Q: The target is a DUF5666 domain-containing protein from Lichenibacterium: MSDTVTLSGTVADVFAHRFTLKGEGGTVLADLGPKGAERIRLAPGDVVTVTGDAKPSEIKVRTVLRAGETVEVPQGPKPHGKPHGRPGDRSEAA

The starting nanobody, numbered sequentially along its chain, is: QVQLQESGGGLVQAGGSLRLSCVASGRISSDNAWVWFRQAPGKERKFVAAIHRERTPYAESVKGRFTISRDNAKNTVHLQMNSLKPEDTAVYYCHSFSYDGEEEYWGKGTQVTVSS

Predicted starting complex, target first:
């Protein structure tokens, strides 16, 4: 199945390191992740083009184009103060 | 450990209303986000509405017709669905996740069928 999409629209709401994007095809939920949400501070009314991986329920954002500038979502490991899981669950290197 | 259970689905005629509920079996932080998704037969699962703190985003197709609300004391989220249309027919799923993304829960879904 195809995972890569590019969508344009207007940011409607921002919450929990996600935002909703209102476009021609409807409203889509987009996930910036914790680091992305801190670096790419979106606000309702922002007109953006996002590129990312389509998941069954949301887009995992890789880039946001706003006002002629493209900002990339940081793709580093998660912060150590937020355990991703116990041993035997999963872990992230790098 | 925590399980989400949806209820309130069923068969309704167009123009009618339904109220969905999603109840968590255990404690969920008041800072968790709650999201309703829906999946029509043969279609992708789509965003419907969410609630996190004071924010309640809606998909454009349901805005003005659906209202999401939360009762933190009861670990429950509701979706009031008014002016239902045949295109609202879908399995509705409840989802909750923590701010940092470390915890997330899905419900099993409840069928909503809107007839003409």
């Amino acid at each position: 199945m195809s995972d890569t999409v590019t969508l344009s629209g207007t940011v409607a709401d921002v919450f929990a390191h996600r935002f909703t994007l209102k476009g021609e095809g409807g409203t889509v939920l987009a996930d910036l992740g914790p680091k992305g949400a801190e670096r790419i501070r979106l606000a309702p009314g922002d007109v953006v083009t996002v590129t990312g991986d389509a998941k069954p329920s949301e887009i995992k954002v890789r880039t946001v184009l706003r006002a002629g500038e493209t900002v990339e979502v940081p793709q580093g490991p998660k912060p150590h103060g937020k355990p991703h899981g116990r041993p035997g669950d999963r872990s992230e290197a790098a | 450990q925590v399980q989400l259970q949806e209820s309130g689905g069923g068969l309704v005629q167009a123009g009618g209303s339904l109220r969905l509920s999603c109840v968590a079996s255990g404690r969920i932080s008041s800072d968790n986000a709650w999201v309703w998704f829906r999946q029509a037969p043969g279609k992708e699962r789509k965003f419907v509405a969410a609630i996190h703190r004071e924010r309640t985003p809606y998909a454009e197709s349901v805005k003005g017709r659906f209202t999401i609300s939360r009762d933190n004391a009861k670990n429950t989220v509701h979706l009031q669905m008014n002016s239902l249309k045949p295109e609202d027919t879908a399995v509705y799923y409840c989802h909750s996740f923590s701010y940092d993304g470390e915890e997330e829960y899905w419900g099993k879904g409840t069928q909503v069928t809107v007839s003409s």

A: Every structure here, and every gain or loss in binding, is a computational estimate rather than a measurement.

Q: Is the Pro57Tyr+Tyr99Phe variant worth pursuing for binding?

A: No, it is predicted to bind worse, with no reliable pose. In the starting binder, CDR2's Pro57 rests on target Asp13 and Phe15, while CDR3's Tyr99 lies against target Ala16 and His17, hydrogen-bonding to His17 through its backbone. Either mutation could be responsible.

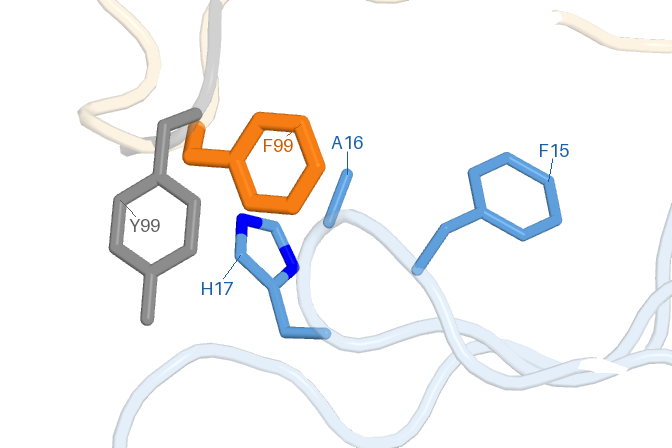
Tyr99Phe, overlaid on the earlier pose near target Phe15, Ala16 and His17, with the old side chain gray, the new orange and target residues blue. Throughout, dashed lines are the polar contacts of just the one model drawn; the discussion ignores those that don't recur across predictions.

Q: Is Phe97Ile+Tyr99Phe+Gly101Ser likely to make the binder stickier?

A: No, it is predicted to be less sticky, and its placement is uncertain. These CDR3 mutations remove Phe97's ring from target Ala16 and Arg18, drop Tyr99's hydroxyl and enlarge Gly101, which has no stable contact. Both variants so far share Tyr99Phe, but neither isolates it.

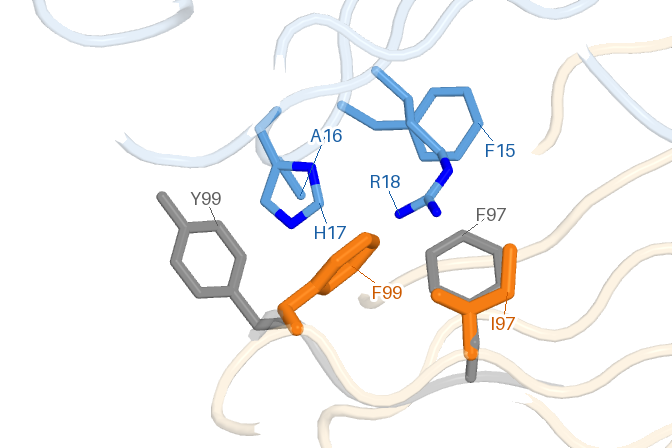
Tyr99Phe and Phe97Ile near target Ala16, His17 and Arg18.

Q: Should Arg55Trp+Tyr58Val+Tyr99Arg be avoided?

A: Yes, predicted binding drops, and no dependable complex emerges. In CDR2, Arg55 hydrogen-bonds to the backbone of target Val14, and Tyr58 only grazes target Asp13. Arginine at binder position 99 may suit the Ala16–His17 loop less than a ring does. The starting design remains the reference.

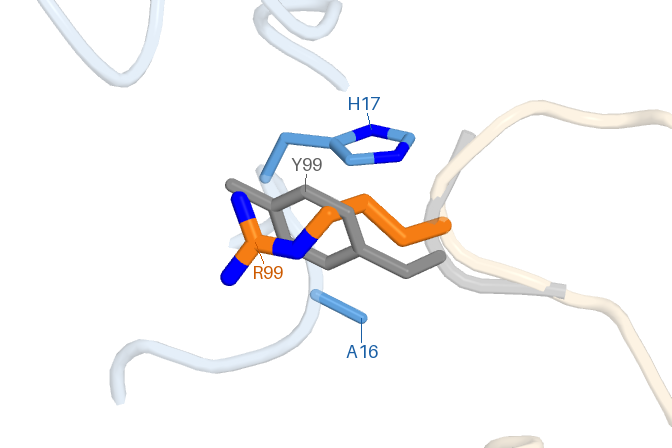
Tyr99Arg, overlaid on the earlier pose near target Ala16 and His17.

Q: If the Tyr58Phe+Gly101Asp variant were made, would it lose grip?

A: No, its grip is expected to tighten, and it becomes the reference. Phe58 still just brushes target Asp13, but Asp101 forms a salt bridge with target Arg18 where glycine offered nothing. That charge pair is the likelier cause, despite like-charged target Asp31 nearby, though the mutations are not separated.

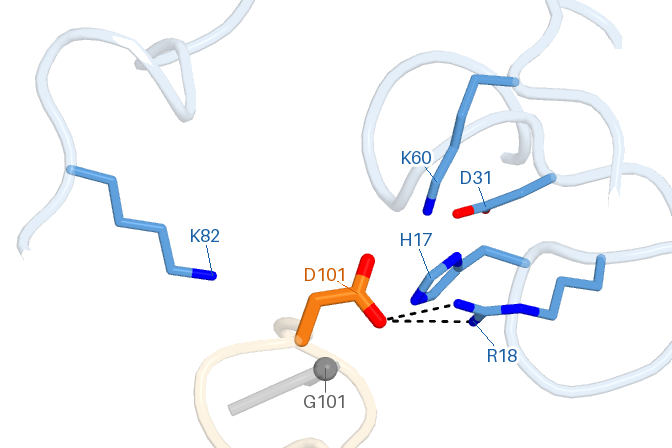
Gly101Asp near target His17, Arg18 and Asp31.

Q: How would you describe the impact of Arg55Leu+Pro57Thr+Ala59Pro?

A: Strongly negative, by prediction, with no trustworthy pose. Leucine cannot supply Arg55's side-chain hydrogen bond, and threonine replaces the proline ring lying on target Asp13 and Phe15. A proline at 59, beside target Thr27, may also strain CDR2.

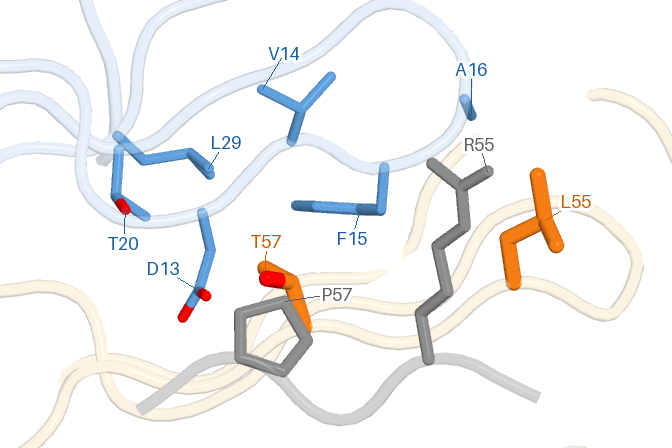
Pro57Thr and Arg55Leu near target Asp13, Val14 and Phe15.

Q: Is Arg55Thr worth pursuing?

A: Yes, it is predicted to bind better and becomes the reference. CDR2 trades a hydrogen bond to target Val14 for packing against target Phe15. A compact side chain covering that aromatic ring seems more useful than a long, flexible one reaching for the backbone.

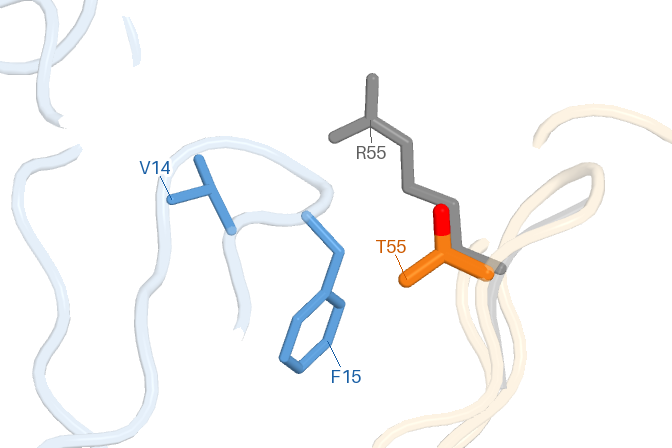
Arg55Thr near target Val14 and Phe15.

Q: Is His52Tyr+Arg53Leu+Phe97Ile likely to make the binder stickier?

A: Yes, it is predicted to be stickier, and all three carry forward. In CDR2, Tyr52 keeps histidine's contacts with target Phe15 and Ala16, perhaps covering them better with its larger ring. Position 53 has no lasting contact either way, and Ile97 retains target Arg18 but loses Ala16. No single mutation can take the credit.

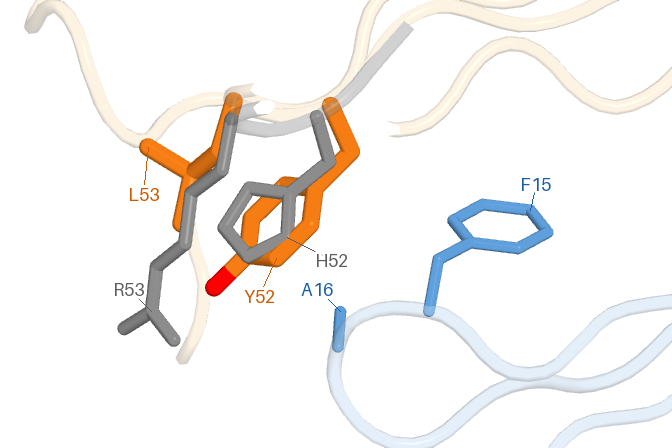
His52Tyr and Arg53Leu near target Phe15 and Ala16.

Q: Should Tyr52Lys be avoided?

A: Yes, predicted binding drops sharply, and the model cannot place the binder with confidence. Lysine is probably a poor substitute for a flat ring against nonpolar target Phe15 and Ala16, and it brings positive charge toward target Arg18.

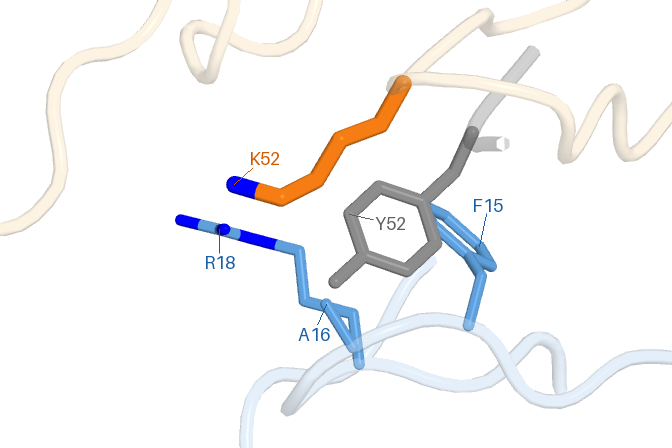
Tyr52Lys near target Phe15, Ala16 and Arg18.

Q: Would the Glu104Ile variant lose grip?

A: Yes, its modelled grip loosens greatly. CDR3's Glu104 has no persistent partner, whereas isoleucine touches target Pro87. The binder shifts and its His95 engages target Ser57, but framework Phe37 leaves target Leu29 and framework Trp106 leaves Ser57. The new contacts apparently do not repay those losses.

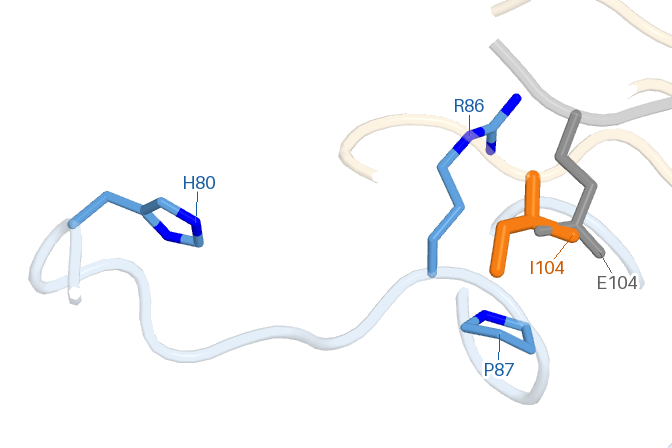
Glu104Ile near target His80, Arg86 and Pro87.

Q: What is the impact of Tyr99Phe+Glu102Gln?

A: Strongly negative, the predictions say. In this reference, Tyr99 packs against target Ala16, His17 and Pro34. Phenylalanine keeps Ala16 and the backbone hydrogen bond but loses the other packing, suggesting that the hydroxyl helps seat the ring. CDR3 position 102 makes no regular contact, though its lost charge could matter too.

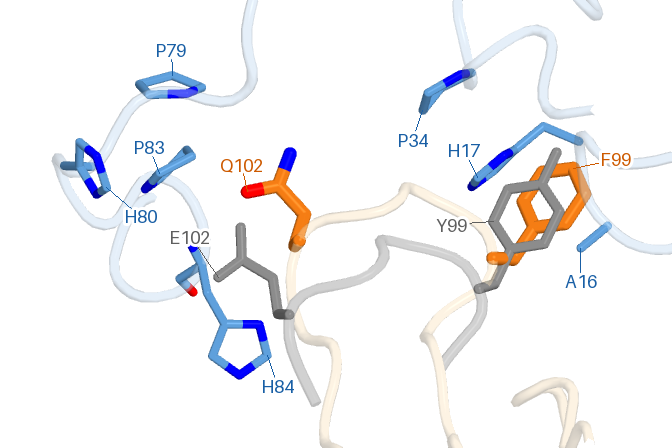
Tyr99Phe and Glu102Gln near target Ala16, His17 and Pro34.

Q: Is Asp100Ala worth pursuing?

A: No, it is predicted to bind far worse. Neither side chain at this CDR3 position holds onto the target, and only binder Ala59's contact with target Thr27 disappears. That hardly explains the drop, although aspartate may help shape the loop.

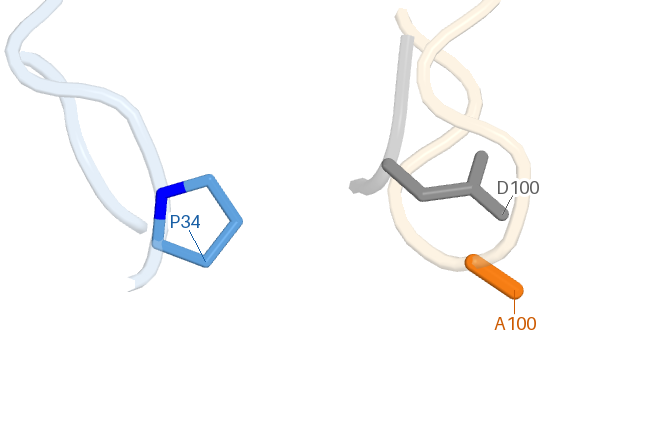
Asp100Ala near target Pro34.

Q: Is Tyr99Asn likely to make the binder stickier?

A: No, it is expected to be much less sticky. The backbone hydrogen bond to target His17 survives, but the smaller side chain loses all packing with target Ala16, His17 and Pro34. This lone mutation suggests that the ring's coverage matters and the hydrogen bond is not enough.

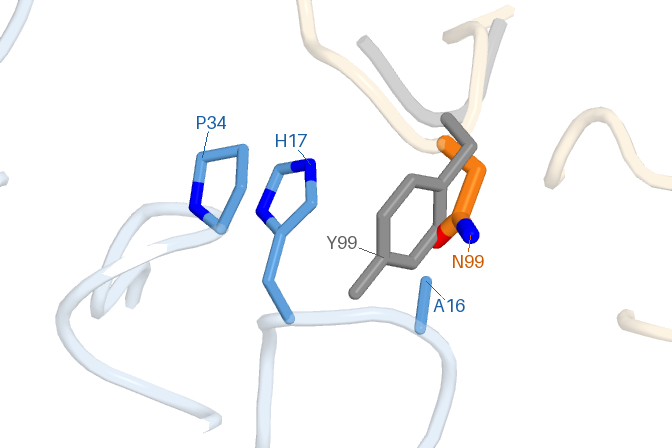
Tyr99Asn near target Ala16, His17 and Pro34.

Q: Should Ile97Tyr+Asp101Glu be avoided?

A: Yes, computed binding falls steeply. Tyr97 still touches target Arg18, but Glu101 loses aspartate's salt bridge to Arg18 and its hydrogen bond to target His17. The binder moves, gaining a His95 hydrogen bond to Arg18 while losing Tyr99's backbone bond and the packing of Thr55 and Ala59. Glutamate may be too long, or the bulkier tyrosine may displace the loop.

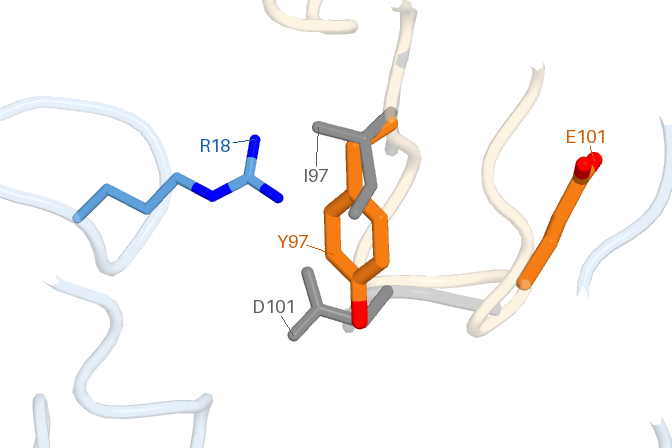
Asp101Glu and Ile97Tyr near target Arg18, with the old binder overlaid on the new pose.

Q: Would the Asn32Tyr+His95Gln variant lose grip?

A: No, its predicted grip tightens, making it the reference. Neither position 32 in CDR1 nor 95 in CDR3 makes a sustained target contact, before or after. The pose changes and binder Ile97 eases off target Arg18, so the contacts leave this gain unexplained.

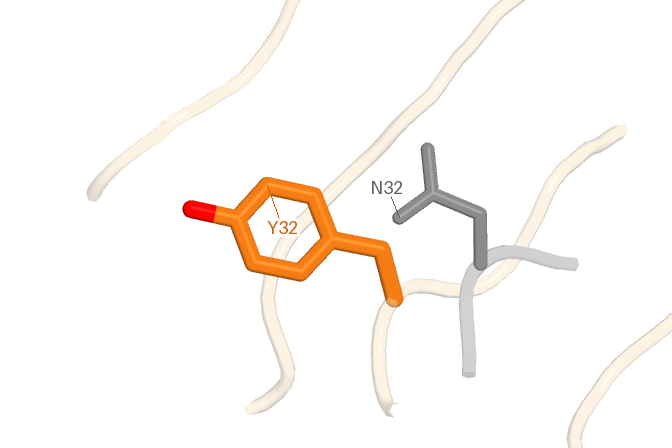
Asn32Tyr, with no target residue close enough to draw.

Q: How would you describe the impact of Tyr99Pro+Glu103Lys?

A: Very negative, according to the model. Proline has neither an aromatic ring nor a backbone NH, and it keeps only target Ala16, losing His17 and Pro34. CDR3 position 103 reverses charge without finding a partner. As the binder shifts, Ile97 regains target Arg18, but Ala59 and framework Glu60 lose their hold on target Thr27 and Lys22.

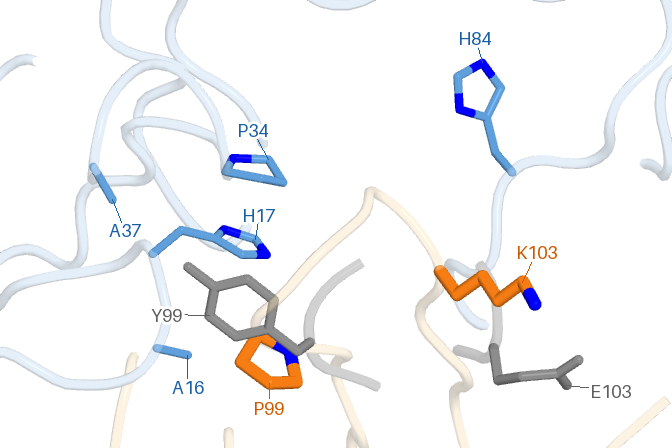
Tyr99Pro and Glu103Lys near target Ala16, His17 and Pro34.

Q: Is Tyr32Gly+Pro57Tyr+Asp101Gln worth pursuing?

A: No, predicted binding is far worse, with no credible pose. Neutral glutamine cannot form a salt bridge with target Arg18, tyrosine may crowd target Asp13 and Phe15 where proline fits, and glycine may loosen CDR1. Their shares cannot be separated.

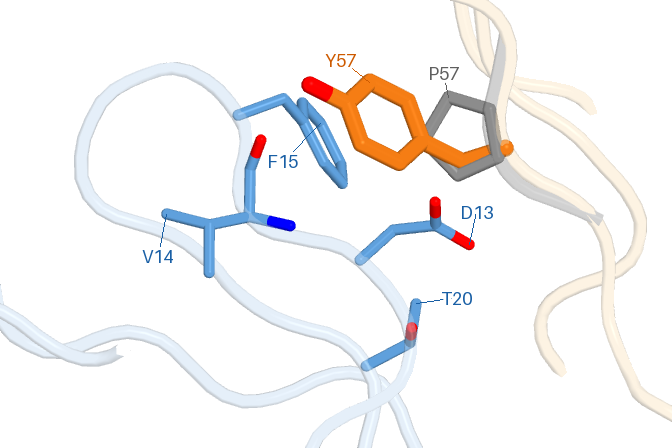
Pro57Tyr, overlaid on the earlier pose near target Asp13 and Phe15.

Q: Is Ala33Pro+Tyr52His+Ile97Phe likely to make the binder stickier?

A: No, it is modelled as far less sticky, despite new contacts. CDR1's Pro33 meets target Ala16, His52 adds a hydrogen bond to that residue's backbone, Phe97 reaches target His17, and Glu104 pairs with target Arg18 near Asp31. However, the shifted binder loses its Ala59 and Glu60 contacts with target Thr27, and Tyr99 leaves Ala16. Those losses may outweigh the additions.

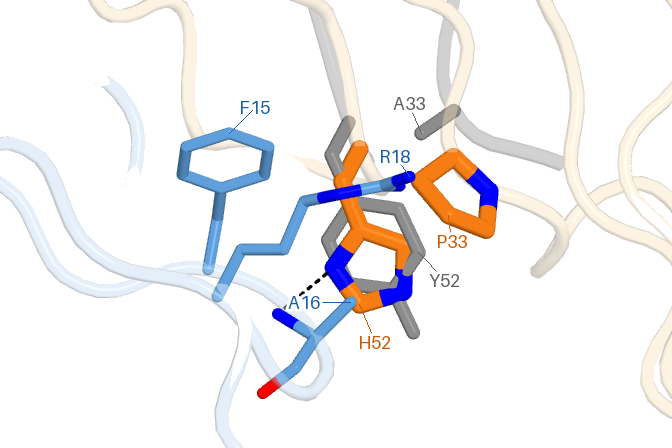
Tyr52His and Ala33Pro near target Phe15, Ala16 and Arg18.

Q: Should Tyr52Glu+Thr55Gly+Tyr105His be avoided?

A: Yes, predicted binding drops heavily, leaving the pose unresolved. Two CDR2 side chains covering target Phe15 are replaced, one by a charge and one by nothing, which plausibly undoes that hydrophobic patch. CDR3's Tyr105 has no consistent contact to lose.

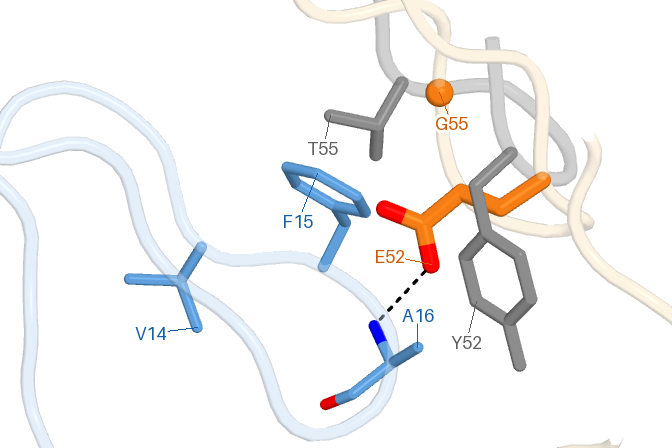
Tyr52Glu and Thr55Gly near target Val14, Phe15 and Ala16.

Q: Would the Tyr52Ala+Glu104Tyr+Tyr105His variant lose grip?

A: Yes, its grip is expected to loosen greatly. Ala52 reaches target Phe15 but no longer Ala16. Tyr104 trades a glancing contact with target Arg86 for packing and a hydrogen bond with target Glu58, while His105 finds no partner. The binder moves, restoring Ile97's contact with target Arg18 but losing target Thr27 and Tyr99's backbone hydrogen bond. The smaller side chain at 52 and the repositioning may both contribute.

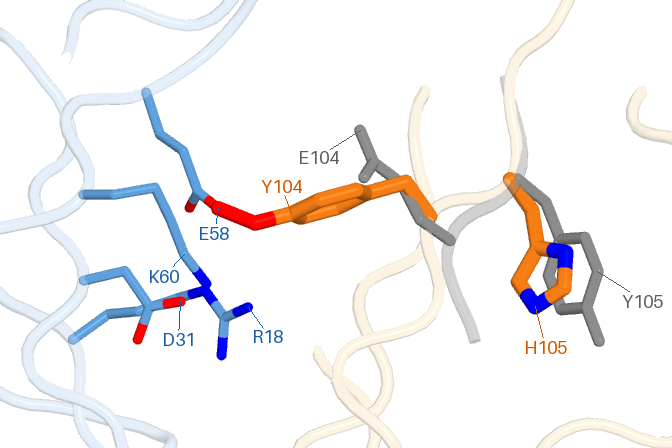
Glu104Tyr and Tyr105His near target Arg18, Glu58 and Lys60, with the old binder overlaid on the new pose.

Q: Which design comes out best overall?

A: The one carrying Asn32Tyr+His52Tyr+Arg53Leu+Arg55Thr+Tyr58Phe+His95Gln+Phe97Ile+Gly101Asp. It is predicted to bind far better than the start, with a confidently modelled interface.

Its sequence is: QVQLQESGGGLVQAGGSLRLSCVASGRISSDYAWVWFRQAPGKERKFVAAIYLETTPFAESVKGRFTISRDNAKNTVHLQMNSLKPEDTAVYYCQSISYDDEEEYWGKGTQVTVSS

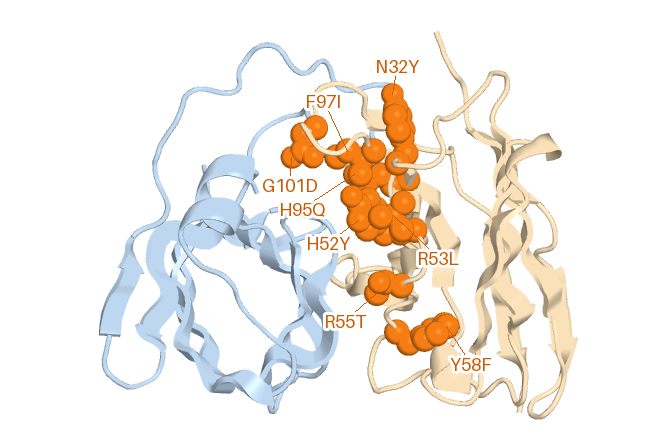
The final complex, with the target pale blue, the binder pale orange and side chains that differ from the start as orange spheres.

Q: What does this target want from a binder?

A: The predictions favor covering target Phe15 and Ala16 with uncharged CDR2 side chains: aromatic Tyr52 and compact Ala50, Thr55 and Pro57. In CDR3, they favor Tyr99 against target Ala16, His17 and Pro34, and a short acid, Asp101, pairing with target Arg18 and hydrogen-bonding to His17.

The rest of the modelled interface comes largely from the framework. Binder Phe37 and Phe47 cover target Leu29, Arg45 and Trp106 meet target Ser57, and Ala59 and Glu60 hold target Thr27, with Glu60 also touching Lys22.

The predictions argue against lysine at binder position 52, losing the ring at 99, alanine at 100 and isoleucine at 104. Every variant replacing Pro57 or Asp101 also fares worse, though always alongside other mutations. New contacts are a poor bargain in these models when they come at the expense of the established ones.